# Recognition of a Rhizobium DUF1036 protein by a nanobody

The starting design is a nanobody that meets its target, a DUF1036 domain-containing protein from Rhizobium, mainly through its CDR3 loop.

Target sequence: MKSLAITCLSTLMLMPSLGLTETLGEADIRRDIIGKTVYLSTPVGGELPLIFRSSGTVDGNGQAIGLGRYVKPSDTGQWWIDANRLCQKFQSWNKGKPMCFELERAGANTIKWTRDNGKTGVARIGD

Starting nanobody: DVQLVESGGGLVQPGGSLRLSCAASGFTLSTYAMGWFRQAPGKEREFIGAIVPNTGFTYYAISERGRFTISRDNSKNTLYLQMNSLRPEDTAVYYCAADRATNTFPIYDDDYDYWGQGTLVTVSS

A model of the two together, with the target as the first chain:
Amino acid sequence: MKSLAITCLSTLMLMPSLGLTETLGEADIRRDIIGKTVYLSTPVGGELPLIFRSSGTVDGNGQAIGLGRYVKPSDTGQWWIDANRLCQKFQSWNKGKPMCFELERAGANTIKWTRDNGKTGVARIGD
Amino acid sequence: DVQLVESGGGLVQPGGSLRLSCAASGFTLSTYAMGWFRQAPGKEREFIGAIVPNTGFTYYAISERGRFTISRDNSKNTLYLQMNSLRPEDTAVYYCAADRATNTFPIYDDDYDYWGQGTLVTVSS
Repeated sequence: MKSLAITCLSTLMLMPSLGLTETLGEADIRRDIIGKTVYLSTPVGGELPLIFRSSGTVDGNGQAIGLGRYVKPSDTGQWWIDANRLCQKFQSWNKGKPMCFELERAGANTIKWTRDNGKTGVARIGD
Repeated sequence: DVQLVESGGGLVQPGGSLRLSCAASGFTLSTYAMGWFRQAPGKEREFIGAIVPNTGFTYYAISERGRFTISRDNSKNTLYLQMNSLRPEDTAVYYCAADRATNTFPIYDDDYDYWGQGTLVTVSS
């Protein structure tokens, strides 16, 4: 009985690369996110581009989700890294309050994020 | 004082329709972004849709597109949610919310400043 549990654990370890090891730390965030555009999947459909610049600024452009002709859903802010989380603060989005995200790799160009309020989502890394 | 009071919830059979109301007081409803959310037991609060200030353009969560319609009656300072083709999965407490227009595109519950108490919708035979 106990031997079978150990064997199952060993079999489980032969599949660890499929996403169990890929929490992004500071070095990963700087390498894979900074200087790139991150495309957030939104509940209204489409993707919301966030451009993380090496200058420390982040720009968000909601026009890409098809509402730009009726609403100006764009903002700019600052990003930083804190305790291996990607943090950001926009001028108006989230009422100007900081948002911090733990990131996990979910594919070659796909990340899963967990925000400091417990909400989760997915994003695609582009450019 | 800003207040939002939802009403019109209740028990409805699957396939039925229901109209929810959100009466606003303490502000002019048409000058705020107004949204509808719902929360089923044990689940996160879920965005349904919103109406932008002044122009009245509406937008919806992709999952709710086609079954639910948001409207407002500025003369009654009231927001509406028309729900059609209801399913047991639509059972939830439904909330209206208001954004002081500090965001240009509020789609998350953290974007909204004021909330109603909620009205329960139960879809069951």

All structures and binding outcomes described here are computed predictions, not measurements. Numbering runs sequentially along each chain and follows no antibody scheme.

In CDR3, Phe105 rests on a hydrophobic target patch formed by Ile65, Leu67, Val71 and Pro73, with CDR2 alongside. Binder Ile107, Tyr108 and several framework residues gather around the target's Pro43–Val44 loop. Charge pairs complete the interface: binder Asp109, Asp110 and Asp113 form salt bridges with target Lys119, Arg115 and Lys95, respectively.

Each design is built from and compared with the best so far, called the reference.

## Thr102→Ile/Asp109→Arg

With Thr102→Ile/Asp109→Arg, predicted affinity decreases, and the starting design remains the reference. Binder Thr102 only grazes target Ser92 and Lys95, whereas Asp109 pairs with target Lys119. Arginine would turn that attraction into repulsion, a plausible cause, but the new complex cannot be modelled reliably.

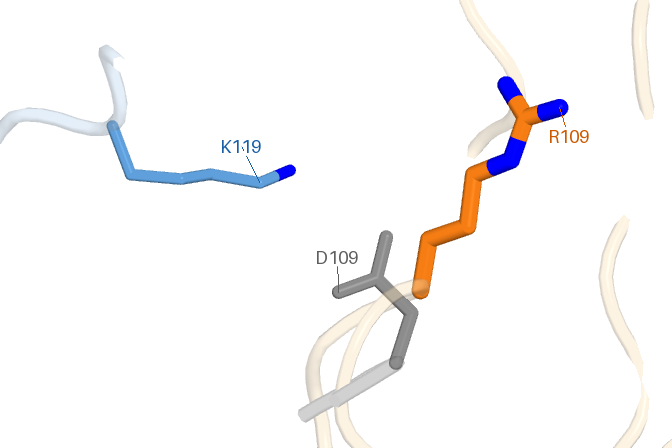
Asp109→Arg beside target Lys119, with the old side chain in gray, the new one in orange and the target in blue. Throughout, dashed lines are the polar contacts of just the one model drawn; the description keeps to bonds found in a majority of the models.

## Val52→Asn/Asp110→Leu

Val52→Asn/Asp110→Leu is predicted to be neutral and is not kept. In CDR2, position 52 exchanges packing against target Val71 for contact with Tyr70, including a hydrogen bond to its backbone. Leucine at 110 gives up the aspartate's bonds to target Arg115 and Asn117. The nanobody shifts, and gains may roughly offset losses.

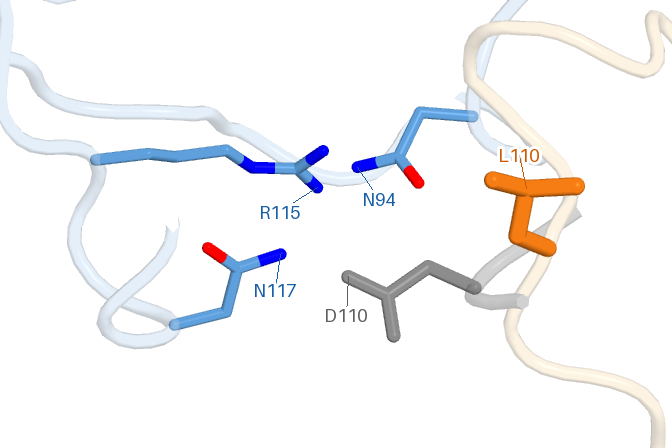
Asp110→Leu with target Asn94, Arg115 and Asn117.

## Ala101→Tyr/Tyr108→Phe

Predicted affinity increases with Ala101→Tyr/Tyr108→Phe, which becomes the reference. Tyrosine at 101 reaches target Lys95, where alanine has no lasting partner. Position 108 leaves target Pro43 to settle among Leu40, Leu48, Trp93 and Met99, and its backbone hydrogen-bonds to target Arg115. Losing the hydroxyl probably makes the ring easier to bury, although either substitution could supply the gain.

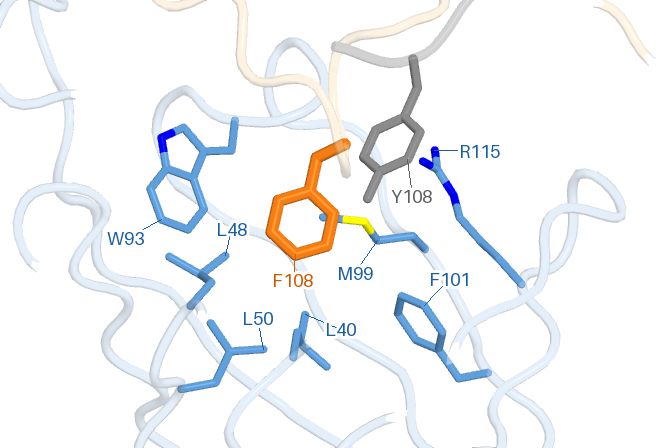
Tyr108→Phe among target Leu40, Leu48, Trp93, Met99 and Arg115, with the old binder laid onto the new pose.

## Asn103→Asp/Thr104→Ile

Asn103→Asp/Thr104→Ile leaves predicted affinity essentially unchanged, so the reference stands. Binder Asn103 lies against target Lys72 and Ser92; aspartate keeps only Ser92 and adds a hydrogen bond to it. Neither threonine nor isoleucine at 104 holds a steady contact in this pose, which may explain the indifference.

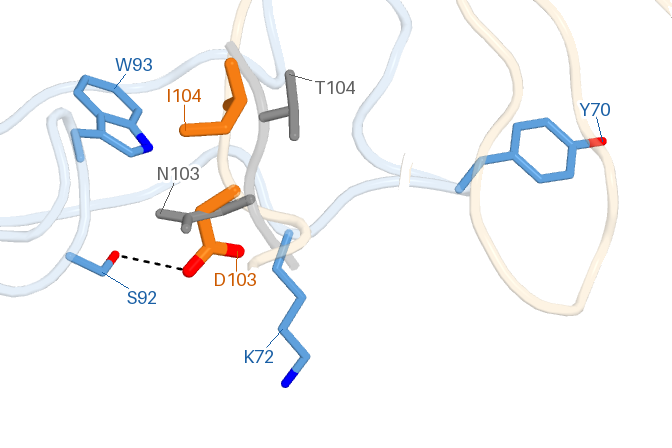
Asn103→Asp/Thr104→Ile near target Tyr70, Lys72, Ser92 and Trp93.

## Tyr101→Arg/Asn103→Asp/Thr104→Ile

The combination Tyr101→Arg/Asn103→Asp/Thr104→Ile is predicted to be beneficial, and all three substitutions enter the reference. Only arginine distinguishes this design from the preceding one, so it earns the credit in this background. The contacts do not show why, since it lies against target Lys95 just as tyrosine does. Binder Asp103 touches target Ser92, and Ile104 merely brushes target Tyr70 and Lys95.

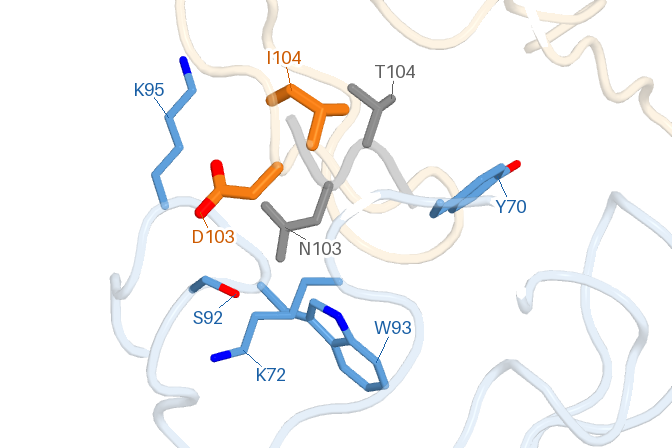
Asn103→Asp/Thr104→Ile with target Tyr70, Lys72, Ser92, Trp93 and Lys95.

## Arg101→Ala/Phe105→Ile

Predicted affinity decreases sharply with Arg101→Ala/Phe105→Ile, and the pair is dropped. In the reference, binder Arg101 meets target Lys95, and the Phe105 ring is surrounded by target Leu48, Gly62, Leu67, Tyr70 and Trp93. A smaller, branched side chain probably fills that space poorly, though no dependable pose emerges to confirm it.

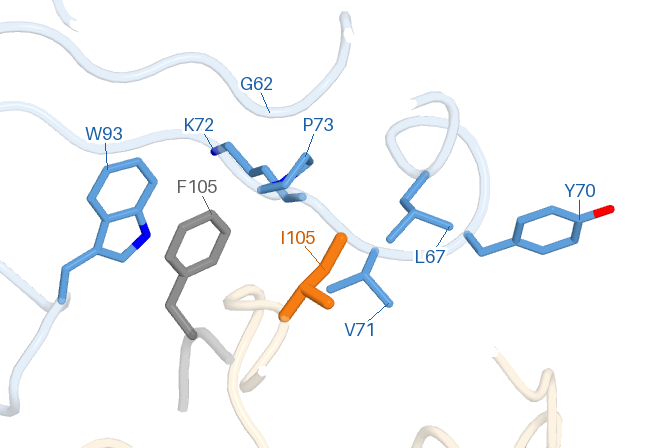
Phe105→Ile amid target Gly62, Leu67, Tyr70 and Trp93.

## Asp103→Pro/Phe108→Leu

Asp103→Pro/Phe108→Leu is predicted to be deleterious and is set aside. Leucine keeps the ring's hydrophobic partners, but the backbone hydrogen bond to target Arg115 disappears. Proline leaves target Ser92 and only skims Val71. Either the lost contacts or proline's constraint on the loop could be responsible.

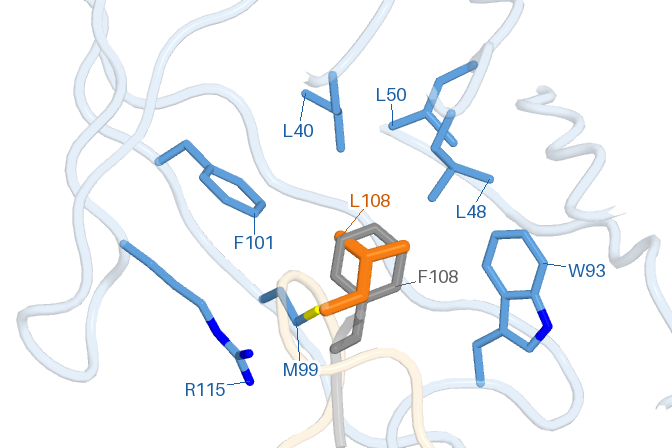
Phe108→Leu with target Leu40, Leu48, Trp93, Met99 and Arg115.

## Phe105→Asp/Asp113→Tyr

Phe105→Asp/Asp113→Tyr brings a large decrease in predicted affinity, leaving the reference in place. The first substitution puts a charge where a ring sits among mostly nonpolar target residues, and the second removes the acid paired with target Lys95. Both are likely to be costly, but the resulting pose is too uncertain to interpret.

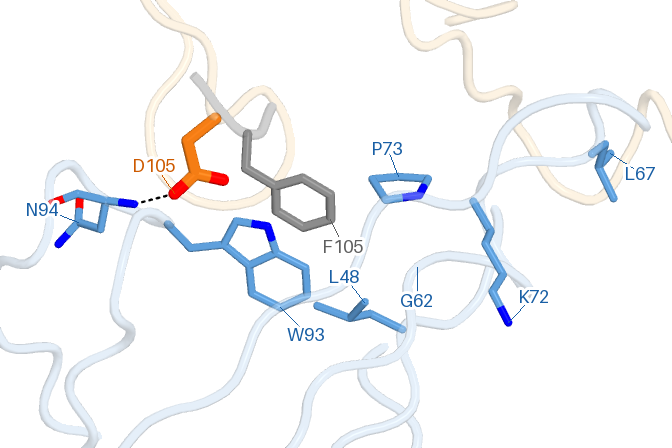
Phe105→Asp near target Leu48, Gly62, Leu67 and Trp93.

## Arg101→Ala/Asp103→Gly

Under Arg101→Ala/Asp103→Gly, predicted affinity decreases, and neither substitution is retained. The shortened residues let go of target Lys95 and Ser92, and binder Asp109 loses its hydrogen bond to the backbone of target Asn94. Glycine may also loosen the loop. The loss is milder than with Arg101→Ala/Phe105→Ile, suggesting that the ring at 105 matters more than the side chain at 103.

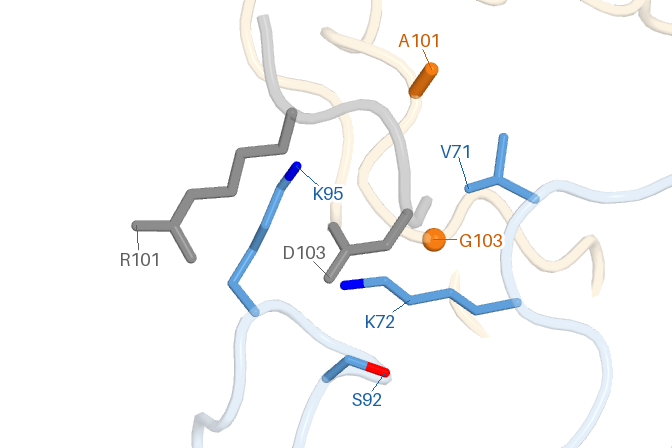
Arg101→Ala/Asp103→Gly beside target Val71, Lys72, Ser92 and Lys95.

## Val52→Gly/Asp99→Gly/Arg101→Glu

Val52→Gly/Asp99→Gly/Arg101→Glu is predicted to be strongly deleterious and is discarded. Glycine at 52 scarcely reaches target Tyr70, against which valine packs. Target Lys95 loses both its salt bridge to binder Asp99 and its contact with position 101, despite glutamate's complementary charge. Salt bridges form elsewhere, apparently without compensating, while binder Ile107 and Phe108 lose hydrophobic contacts.

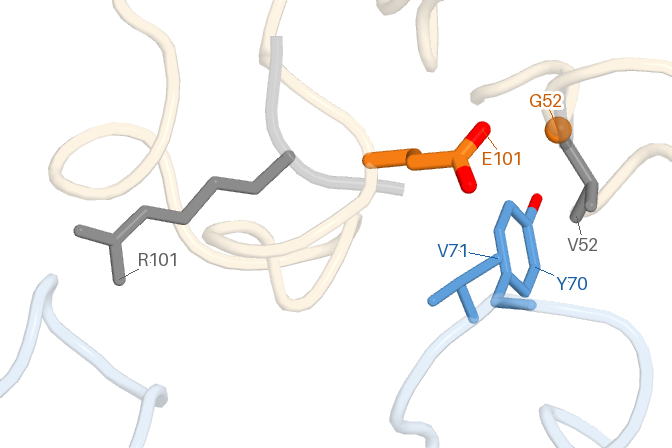
Val52→Gly/Arg101→Glu with target Tyr70 and Val71, the old binder superimposed on the new pose.

## Tyr59→Phe/Pro106→Met

With Tyr59→Phe/Pro106→Met, predicted affinity increases, giving a new reference. Position 59 in CDR2 moves from target Tyr70 to Val44 and Leu67, nonpolar partners that suit a ring without a hydroxyl. Binder Pro106 rests on target Tyr70, whereas methionine hardly touches Val71, so any benefit there may come from freeing the backbone. The two effects cannot be separated.

The nanobody also repositions. Framework Glu44 gains hydrogen bonds to target Thr120, and framework Phe47 meets target Pro43. Binder Ile104 now occupies the hydrophobic patch around target Leu67, while Phe105 lies against target Trp93, Asn94 and Met99.

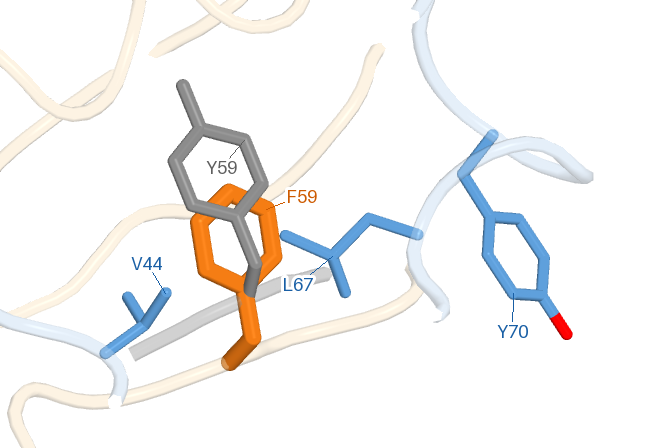
Tyr59→Phe with target Val44, Leu67 and Tyr70.

## Arg101→Ala/Ile107→Val

The pair Arg101→Ala/Ile107→Val is predicted to be deleterious and is not adopted. Alanine relieves a close approach of like charges at target Lys95, but forfeits most of arginine's packing there and its hydrogen bond to the backbone of target Ser92. Valine keeps target Pro43 and Val44 but no longer reaches Thr42. Side-chain length may matter at either site.

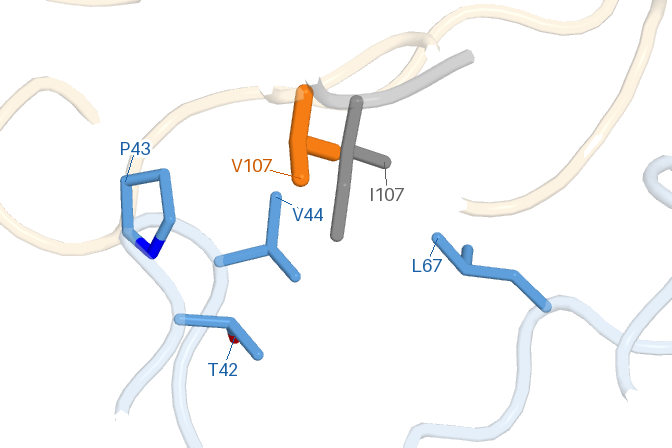
Ile107→Val beside target Thr42, Pro43, Val44 and Leu67.

## Ile104→Gln/Ile107→Thr

Predicted affinity decreases steeply with Ile104→Gln/Ile107→Thr, and the reference holds. Binder Ile104 nestles among target Ile65, Leu67, Val71, Pro73 and Trp93, whereas glutamine makes only glancing contact with Val71. Threonine at 107 releases the target's Thr42–Val44 stretch. The pose shifts and framework contacts are lost, consistent with polar groups being poor partners for these surfaces.

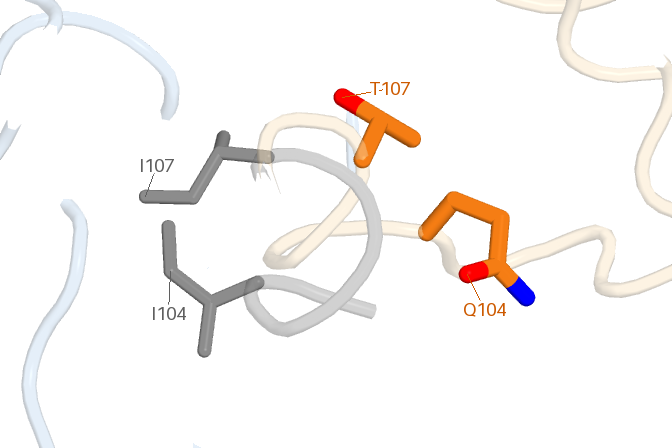
Ile104→Gln/Ile107→Thr, with the old binder overlaid on the new pose.

## Phe105→Leu/Ile107→His

Phe105→Leu/Ile107→His is predicted to be highly deleterious and goes no further. Leucine retains target Trp93 and Met99 but loses Asn94, while histidine finds no stable partner in place of target Thr42–Val44. Framework hydrogen bonds to target Lys119 and Thr120 also vanish, suggesting that a poor fit in CDR3 spreads across the interface.

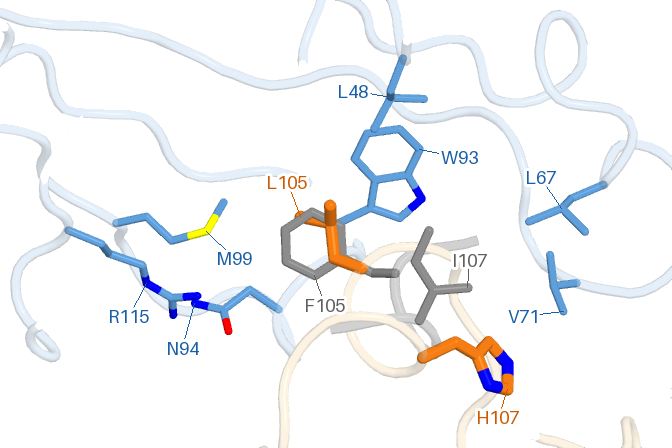
Phe105→Leu/Ile107→His near target Leu48, Leu67, Trp93, Asn94 and Met99.

## Asp103→Ser/Ile104→Tyr

Asp103→Ser/Ile104→Tyr decreases predicted affinity greatly, so the reference is unchanged. Serine loses the aspartate's contacts with target Lys72 and Trp93. Tyrosine lies against target Ser92 and Trp93, leaving most of isoleucine's patch and its backbone bond to target Lys72. It may be too bulky or polar for that site. Binder Phe105 also moves, away from target Asn94 and Met99.

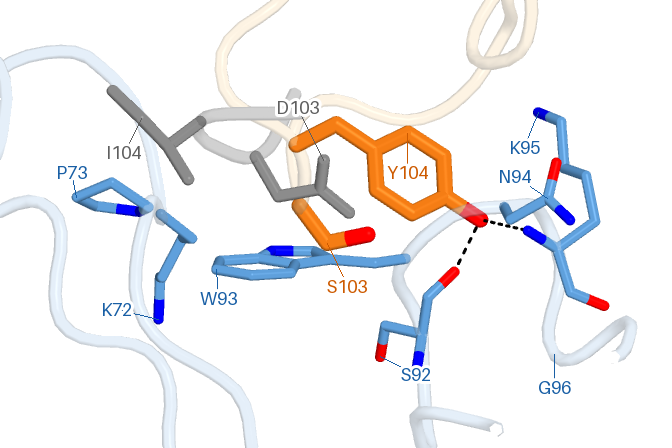
Asp103→Ser/Ile104→Tyr with target Lys72, Pro73, Ser92 and Trp93.

## Phe57→Trp/Phe105→Val/Ile107→Leu

For Phe57→Trp/Phe105→Val/Ile107→Leu, the predicted effect is severely deleterious, and none is kept. Tryptophan preserves the CDR2 contact with target Tyr70. Of their predecessors' partners, however, valine holds only target Trp93 and leucine only Val44. All three remain hydrophobic, so shape appears to matter as well as nonpolar character.

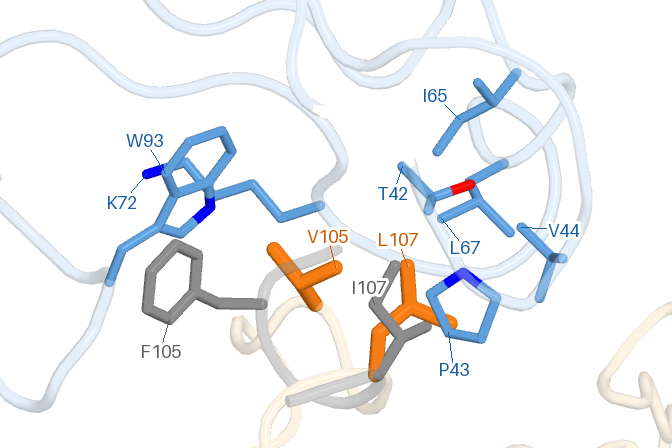
Phe105→Val/Ile107→Leu near target Thr42, Pro43, Val44 and Trp93.

## Phe57→Leu/Asp103→Tyr/Asp111→Glu

With Phe57→Leu/Asp103→Tyr/Asp111→Glu, predicted affinity decreases sharply, and the reference stays. Leucine still meets target Tyr70, while tyrosine at 103 keeps target Lys72 but loses Trp93. The longer acid at 111 preserves the hydrogen bond to target Asn94, but not the packing there or the backbone bond to target Lys95. Binder Ile104 also slips off target Ile65 and Leu67, which may add to the cost.

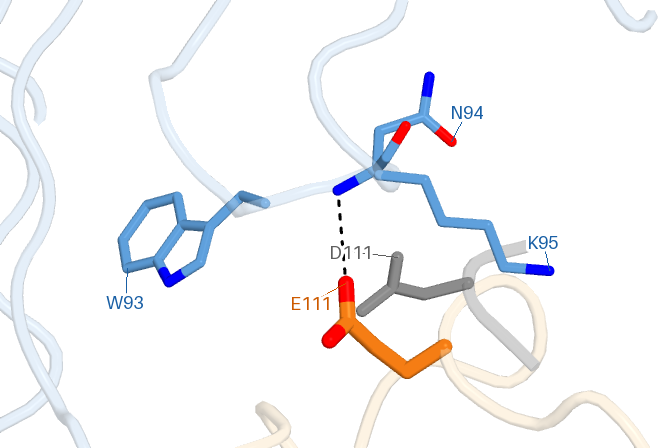
Asp111→Glu beside target Trp93, Asn94 and Lys95.

## The resulting nanobody

The best design carries Tyr59→Phe/Ala101→Arg/Asn103→Asp/Thr104→Ile/Pro106→Met/Tyr108→Phe. Its predicted affinity is far higher than that of the starting design, and its interface is modelled with moderate confidence.

Final nanobody: DVQLVESGGGLVQPGGSLRLSCAASGFTLSTYAMGWFRQAPGKEREFIGAIVPNTGFTFYAISERGRFTISRDNSKNTLYLQMNSLRPEDTAVYYCAADRRTDIFMIFDDDYDYWGQGTLVTVSS

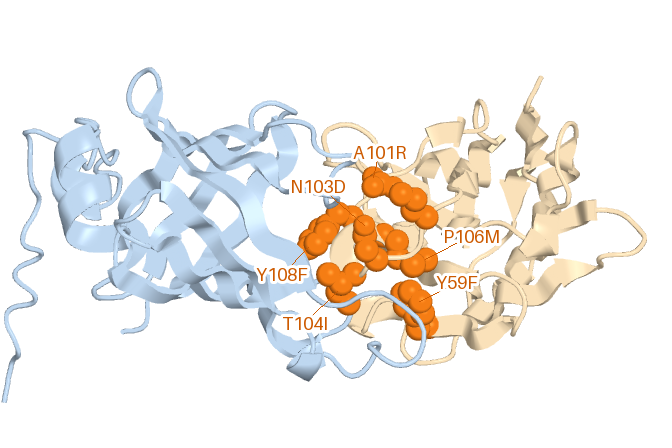
The whole final complex, with the target in pale blue, the binder in pale orange and side chains that differ from the start as orange spheres.

## What the target asks of a binder

The predictions favor a closely fitted hydrophobic core in CDR3: isoleucine at 104 for the patch around target Leu67 and Val71, phenylalanine at 105 for target Trp93 and Met99, and isoleucine at 107 for target Thr42–Val44. Nonpolar binder residues at 47, 52, 57 and 59 extend this surface over target Pro43, Val44, Leu67 and Tyr70. Binder Met106 and Phe108 each arrive with a predicted gain, yet neither is a prominent contact in the final pose.

Around the core, the predictions favor acids facing the target's basic residues: binder Asp99 and Asp113 for Lys95, Glu44 and Asp109 for Lys119, and Asp110 for Arg115. Arginine is the favored residue at binder position 101, despite the nearby positive charge.

The changes to avoid are those that accompany predicted losses: smaller or charged residues at 105, glutamine or tyrosine at 104, even conservative replacements at 107, alanine at 101, and removal of the acids facing target Lys95 and Lys119. Because these substitutions come in groups, the overall pattern is better supported than the cost of any single one.